# Substitutions in a minibinder against a Nocardia RelE/ParE family toxin

The binder covers a surface near the N terminus of a Nocardia type II toxin-antitoxin system RelE/ParE family toxin, where a strand and the helical stretch after it present hydrophobic side chains alongside arginines and other polar residues.

Target sequence: MKYAFEFRPAARRSLRAMPQADAIGLLNALTTLGDDPYAVNPAVKPLTGYAGLYRIRYGNYRAVYRVDDGRLVILVVHAGHRREIYRSL

Starting 88-residue minibinder: NKEERKRRNKRKAIEYSETMIKLVEEKDFDRLFDVIIDALEEYGEVNGSKFFAILIPGAFEAHKLILKGEDEKALEELKRYLEEVKKQ

The predicted pose of the binder on its target:
């Protein structure tokens, strides 16, 4: 992978707390970003209202991330159910 | 030096794989999930290491099998991926 992953503690706790089949599916979806986070990906959209944030979906769950091109890092800042993803942003 | 980095990356991947195998044998699946995330973060630090390119998909597959109640198959897969890492 060209980009490293980093997980904020809150994102890690949210992944632990969700149904584990969904958490693994979301992690697997995140790894598809590792070679090129800007490649066309139907699961990815910019996060409305938050410049520089993106979200990737898996089922009813989302991970919110920022791409730091200077460090080649995908920073996962938040994860959760689609209806709750904006609550702590 | 590249040779030292390769040896370190291989050793790290083997250590993660052995830890995951032990956790599956002990049925400590909560800690297994944490170790999978730790390995994923390490993967980026080792700059796309071929050893972690084997380990990470293997860990995801084993975890999926555990969620289906196929613990023995998950263990077989982890052992198979460990041997593949060792061959590199």
């Amino acid at each position: 992978m060209k980009y490293a992953f980093e997980f904020r503690p809150a994102a890690r706790r949210s992944l632990r707390a969700m149904p584990q089949a969904d958490a693994i599916g979301l992690l697997n979806a995140l790894t598809t970003l590792g070679d090129d986070p800007y490649a066309v990906n139907p699961a990815v959209k910019p996060l409305t209202g938050y410049a520089g944030l993106y979200r990737i979906r898996y089922g009813n769950y989302r991970a919110v991330y920022r791409v730091d091109d200077g460090r080649l890092v995908i920073l996962v800042v938040h994860a959760g159910h689609r209806r709750e993803i904006y609550r702590s942003l | 030096n590249k040779e030292e980095r390769k040896r370190r990356n291989k050793r790290k991947a083997i250590e993660y794989s052995e830890t995951m195998i032990k956790l599956v044998e002990e049925k400590d699946f909560d800690r297994l999930f944490d170790v999978i995330i730790d390995a994923l973060e390490e993967y980026g630090e080792v700059n796309g290491s071929k050893f972690f390119a084997i380990l990470i998909p293997g860990a995801f597959e084993a975890h999926k099998l555990i969620l289906k109640g196929e613990d023995e198959k998950a263990l077989e897969e982890l052992k198979r991926y460990l041997e593949e890492v060792k061959k590199q």

All structures and effects on binding are computed estimates, presumably reasonable but not measured. Each round alters the template, meaning the best design so far, and is compared with it. Substituted positions always belong to the binder.

## Round 1. L40->I + Y43->A + H63->F

In binder helix 2, L40 rests against target F5, F7 and T31, and Y43 against target M1. In helix 3, H63 meets target I24. The predicted verdict on these substitutions is improved binding, and the variant becomes the template.

Binder I40 adds target L27 to the earlier contacts, F63 adds target Q20, and A43 nearly releases target M1. Binder D30 also gains a hydrogen bond to target Q20. A better hydrophobic fit may outweigh the lost contact, though no substitution is isolated.

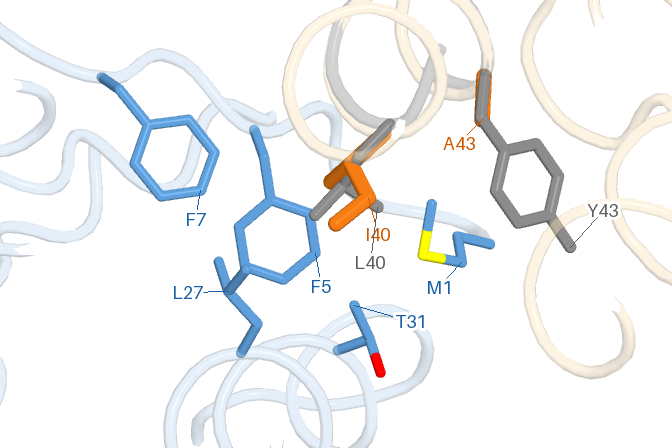
L40->I + Y43->A, with old side chains in gray, new ones in orange, and target M1, F5, F7, L27 and T31 in blue. Only one of the repeated predictions is pictured each time, with dashes for its possible hydrogen bonds; some don't hold up in repeat predictions, and the text doesn't count them.

## Round 2. F29->Y + F33->L + A59->G + L82->K

Binder F33 spans target L15, R16, A23, I24 and L27, while F29 grazes target Q20. A59 and L82 make no lasting contact. The set is predicted to strengthen binding to the target and is carried forward.

Binder L33 keeps only target A23 and I24, and Y29 remains peripheral. However, binder D34 gains a salt bridge to target R12, and I37 reaches target L15. The smaller leucine may let its neighbors settle closer.

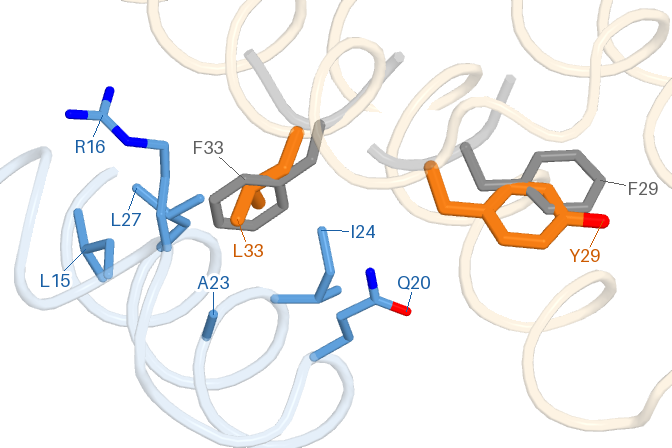
F33->L + F29->Y beside target L15, R16, Q20, A23, I24 and L27.

## Round 3. I37->R + E41->H + G48->E

Binder I37 lies among target F7, R12, L15 and L27. E41 touches target E6 and F7, hydrogen-bonds to the latter's backbone and pairs with target R12. G48, in a loop, skims target M1. If the binder is given these substitutions, it is expected to bind much worse, so the template stays.

The variant cannot be placed reliably. Arginine probably suits a hydrophobic site beside target R12 poorly, and histidine lacks glutamate's complementary charge.

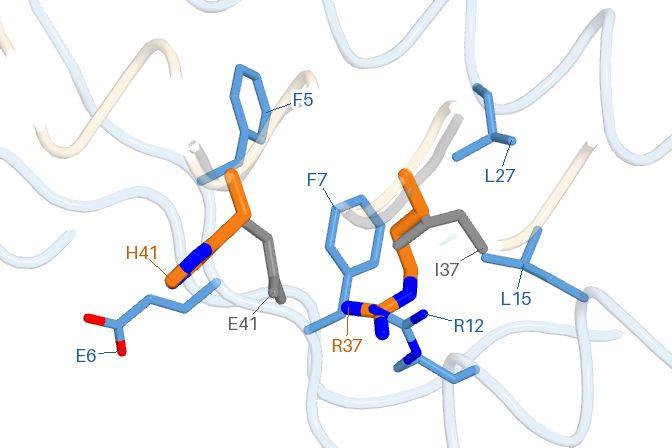
I37->R + E41->H overlaid on the template's pose, with target F7, R12, L15 and L27.

## Round 4. E45->D + P57->K + L67->F

Binder L67 contacts target Q20 and A21, whereas E45 and P57 have no stable partners on the target. The computed verdict is improved binding, and all three substitutions enter the template.

F67 extends to target I24, and target Q20 gains a backbone hydrogen bond with binder Y29 while losing binder F63. The ring's broader coverage is a plausible cause, although replacing a helical proline could also help.

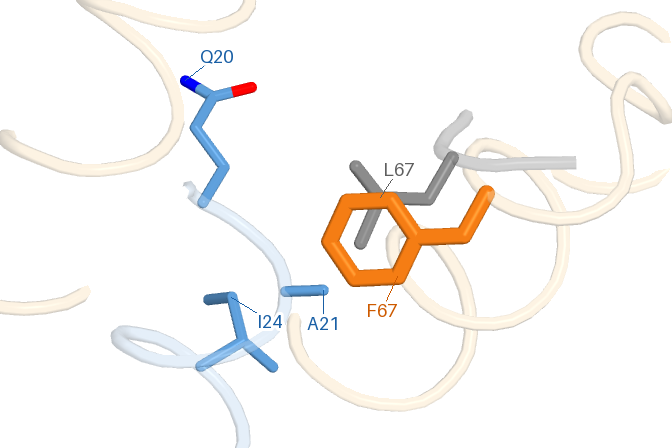
L67->F beside target Q20, A21 and I24.

## Round 5. I36->Y + I40->E + E41->Q + G44->W

Binder I40 sits against target F5, F7, L27 and T31, and E41 links target F7 and R12. I36 and G44 only brush target I24 and A4, respectively. The combination greatly weakens predicted binding and is discarded.

No dependable binding geometry emerges. Likely liabilities are a carboxylate in a hydrophobic patch, a missing charge at position 41 and crowding by the new rings.

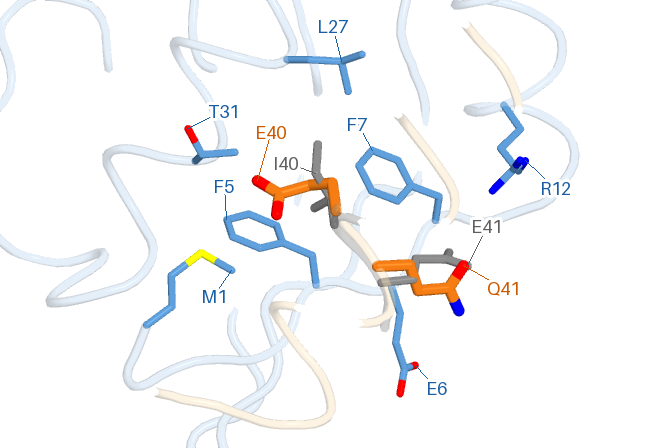
I40->E + E41->Q overlaid on the template's pose, with target F5, F7, R12, L27 and T31.

## Round 6. D34->W + E41->Q + F60->W

Binder D34 forms salt bridges with target R12 and R16, E41 engages target F7 and R12, and F60 covers target I24, L27, N28 and T31. With these substitutions, the binder is expected to bind far worse, and the template is retained.

The variant's position is too uncertain to assign contacts. Removing both acids presumably leaves the target arginines poorly compensated, and tryptophan may be too large at position 60.

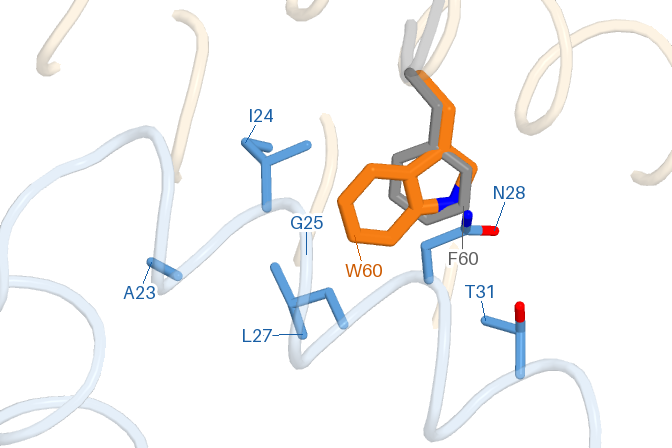
F60->W overlaid on the template's pose, with target I24, L27, N28 and T31.

## Round 7. Y29->N + I40->F + E41->S + F63->M

Binder Y29 shares a backbone hydrogen bond with target Q20, and F63 touches target I24. I40 meets target F5, F7, L27 and T31, while E41 holds target F7 and R12. The predicted verdict is sharply reduced binding, so nothing is kept.

N29 and F40 preserve their predecessors' contacts, and M63 adds target Q20. S41 bonds to the backbone of target F5, abandoning target F7 and R12. Glutamate loss is the most evident explanation, but is not tested alone.

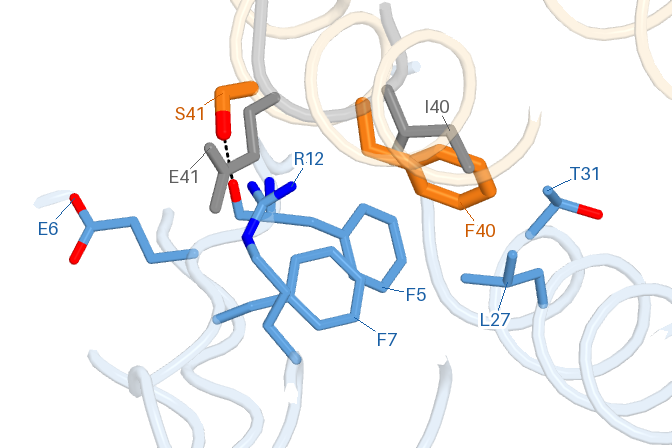
I40->F + E41->S beside target F5, F7, R12, L27 and T31.

## Round 8. L33->F + E41->K + K57->A + L75->V

Binder L33 touches target A23 and I24, and E41 bridges the target's F7 backbone and R12. K57 and L75 lack persistent contacts. The set is computed to weaken binding severely and is dropped.

F33 regains its broad footprint, but binder D34, I37 and F60 each lose some packing. K41 still touches target F7, yet forfeits the hydrogen bond and brings positive charge near target R12. Repulsion in place of a salt bridge probably contributes.

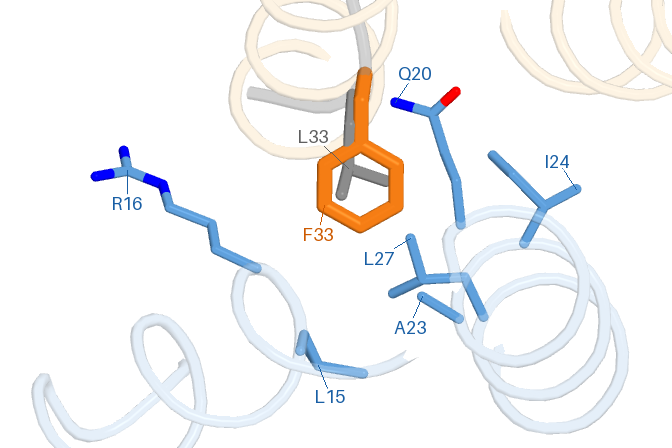
L33->F beside target L15, R16, A23, I24 and L27.

## Round 9. D34->E + F60->N + F67->Y

Binder D34 pairs with target R12 and R16. F60 lies across target I24, L27, N28 and T31, and F67 across target Q20, A21 and I24. Given these substitutions, the binder is predicted to bind much worse, leaving the template in place.

E34 keeps the salt bridges but loses a backbone hydrogen bond to target R12. N60 hydrogen-bonds to target N28 while releasing target L27 and T31, and Y67 retains only target A21. The new polar bond apparently cannot repay the lost hydrophobic coverage.

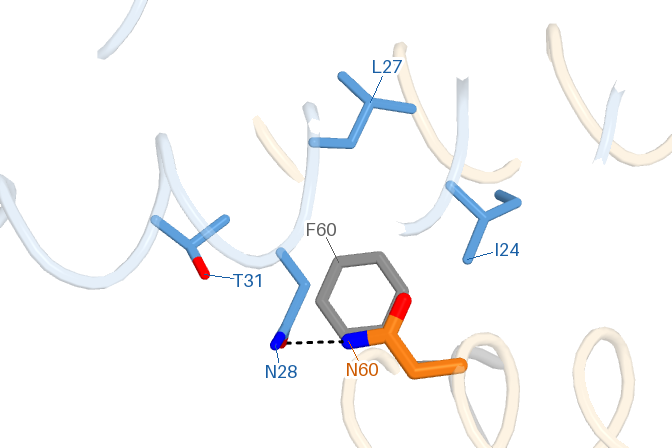
F60->N beside target I24, L27, N28 and T31.

## Round 10. Y29->F + D34->E + L65->Y

Binder Y29 bonds to target Q20, D34 engages target R12 and R16, and L65 has no regular contact. These substitutions leave predicted binding essentially unchanged and are not adopted.

F29 maintains the backbone hydrogen bond, so that contact needs no hydroxyl. E34 again keeps its salt bridges without the backbone bond. Its tolerance here suggests that the loss in round 9 arises mainly at position 60, position 67 or both.

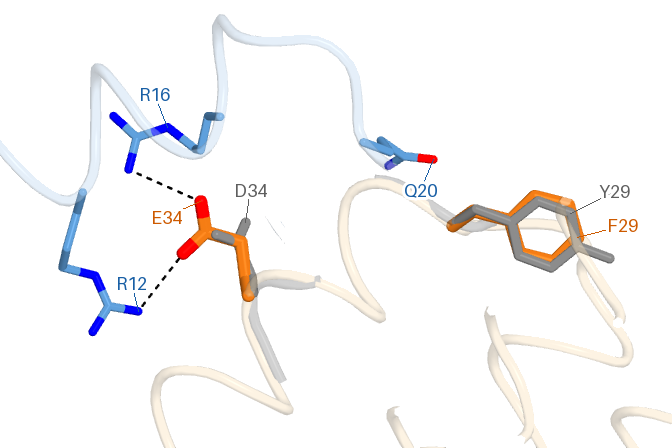
D34->E + Y29->F beside target R12, R16 and Q20.

## Round 11. L33->W + D38->R + I40->L

Binder L33 contacts target A23 and I24, D38 pairs with target R12, and I40 adjoins target F5, F7, L27 and T31. The modelled verdict is greatly reduced binding, and the template stands.

No trustworthy arrangement is obtained. R38 may repel target R12, and W33 may overfill its site. Leucine at position 40 is a weaker suspect because the starting design accommodates it.

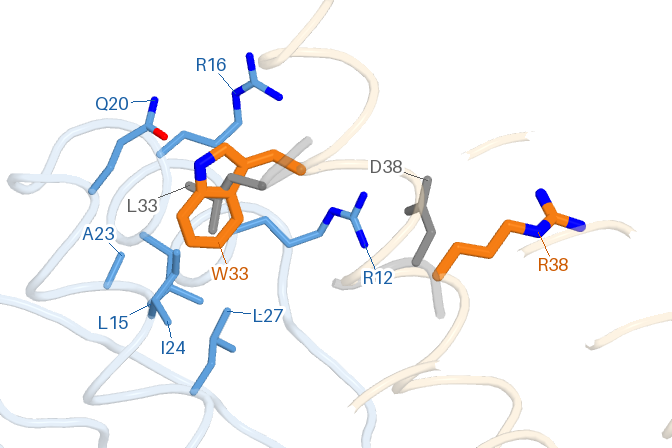
L33->W + D38->R overlaid on the template's pose, with target R12, L15, R16, A23, I24 and L27.

## Round 12. Y29->Q + D30->E + F63->R + F67->M

Binder Y29 and D30 hydrogen-bond to target Q20. F63 and F67 share target I24, with F67 also covering target Q20 and A21. The combination markedly weakens computed binding and is set aside.

Q29 and E30 disengage, M67 loses target I24, and binder L33 loses target A23. R63 touches target Q20 and I24, placing charge beside a hydrophobic side chain. This end of the interface seems to loosen as a whole.

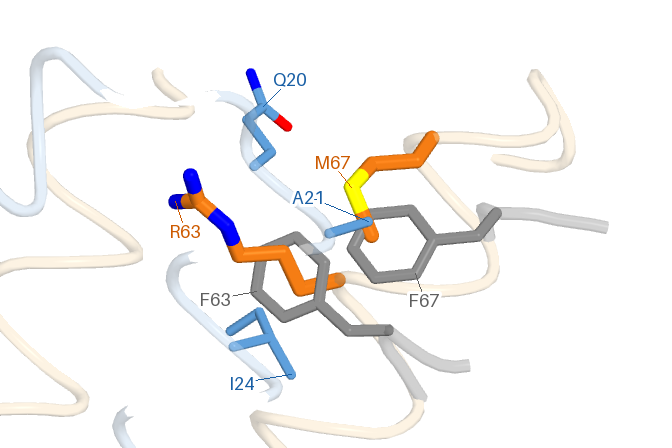
F67->M + F63->R beside target Q20, A21 and I24.

## Round 13. D34->L + D38->E + G44->M

Binder D34 pairs with target R12 and R16, D38 also pairs with target R12, and G44 skims target A4. If the binder receives these substitutions, it is expected to bind worse, so they are not retained.

L34 touches target R16 but cannot form salt bridges, and E38 loses its partner despite keeping its charge. M44 makes only glancing contacts, while binder S49 gains a hydrogen bond to the target M1 backbone. The lost ion pairs likely dominate.

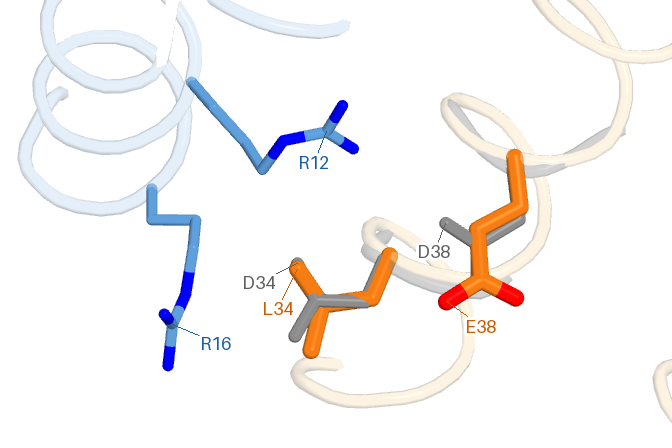
D34->L + D38->E beside target R12 and R16.

## Round 14. K6->R + I36->F + F63->Y

Binder I36 only grazes target I24, F63 rests against it, and K6 in helix 1 has no consistent contact. The predicted verdict is improved binding, making this variant the template.

F36 now lies firmly against target I24, Y63 keeps that contact, and R6 remains unengaged. Binder L33 loosens from target A23 and I24, and D30 loses its bond to target Q20. Aromatic enclosure of target I24 may more than compensate, though individual contributions are unresolved.

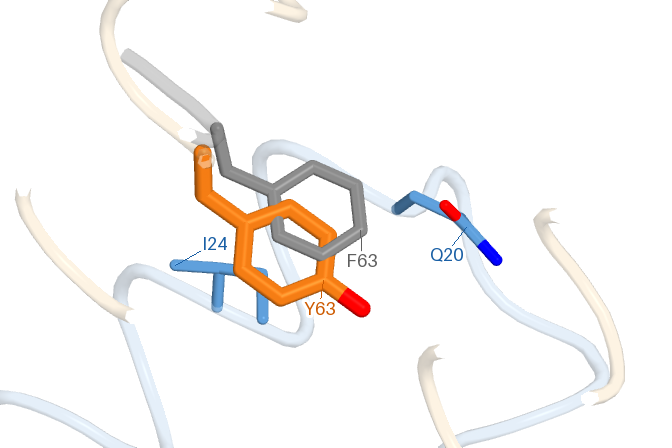
F63->Y beside target Q20 and I24.

## Round 15. I37->H + I40->Q + E41->R

Binder I37 meets target F7, R12, L15 and L27, I40 meets target F5, L27 and T31, and E41 engages target E6, F7 and R12. The set is predicted to weaken binding drastically and is rejected.

The model finds no convincing placement. Polar replacements for both isoleucines probably disrupt the hydrophobic center, while R41 would face the like charge of target R12.

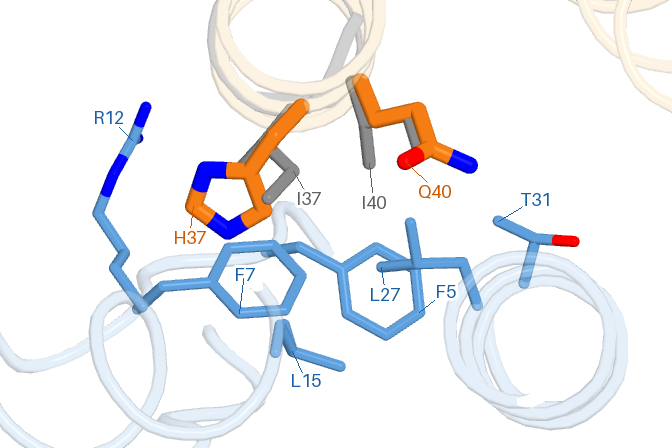
I37->H + I40->Q overlaid on the template's pose, with target F5, F7, R12, L15, L27 and T31.

## Round 16. D30->S + L33->I + F36->N + F60->L

Binder D30 and L33 make only light contacts around target Q20. F36 touches target I24, and F60 spans target I24, L27, N28 and T31. So altered, the binder is expected to bind far worse, and the template is kept.

I33 engages target L15, R16 and I24, but S30 and N36 contribute little contact. L60 releases target L27 and T31, and binder F67 loses target I24. As in round 9, diminished aromatic coverage is a likely cause.

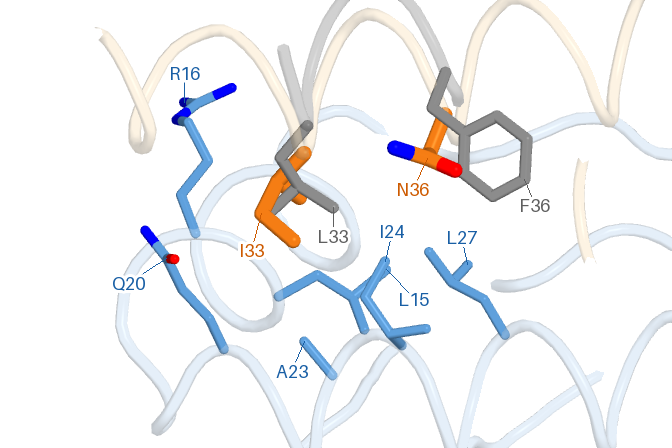
L33->I + F36->N beside target L15, R16, A23, I24 and L27.

## The resulting design

The best design comes from round 14 and carries the substitutions of rounds 1, 2, 4 and 14. It is predicted to bind far better than the starting design, with a confidently modelled interface.

Final sequence: NKEERRRRNKRKAIEYSETMIKLVEEKDYDRLLDVFIDAIEEAGDVNGSKFFAILIKGGFEAYKLIFKGEDEKALEELKRYKEEVKKQ

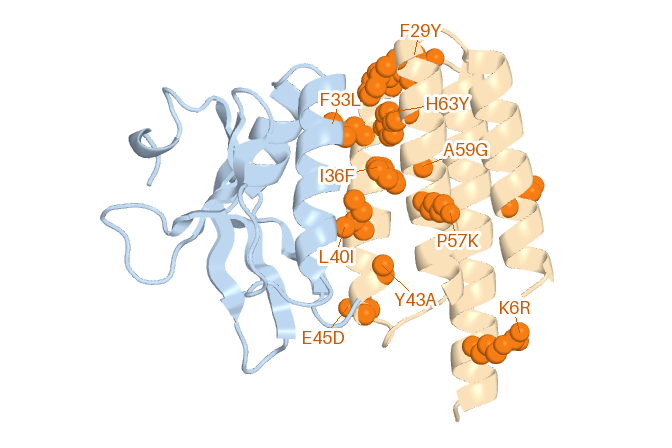
The final complex, with the target in pale blue, the binder in pale orange and side chains that differ from the start as orange spheres.

## What this target wants from a binder

The predictions favor a hydrophobic center on binder helix 2, with isoleucines at positions 37 and 40 covering target F5, F7, L15, L27 and T31. Beside it, they favor acids at binder positions 34, 38 and 41 facing target R12 and R16. Position 34 accepts aspartate or glutamate, whereas only aspartate is seen to form the salt bridge at 38. Binder E41 also hydrogen-bonds to the target strand, and every variant replacing it is predicted to bind far worse, although each carries other substitutions.

Aromatic side chains are favored at binder positions 36, 60, 63 and 67 around target I24, with F60 extending to target L27 and T31. The predictions argue against positive charge near target R12, polar residues in the hydrophobic center and smaller side chains at position 60. Tryptophan also warrants caution, since every variant introducing it, always alongside a change in charge, lacks a reliable placement.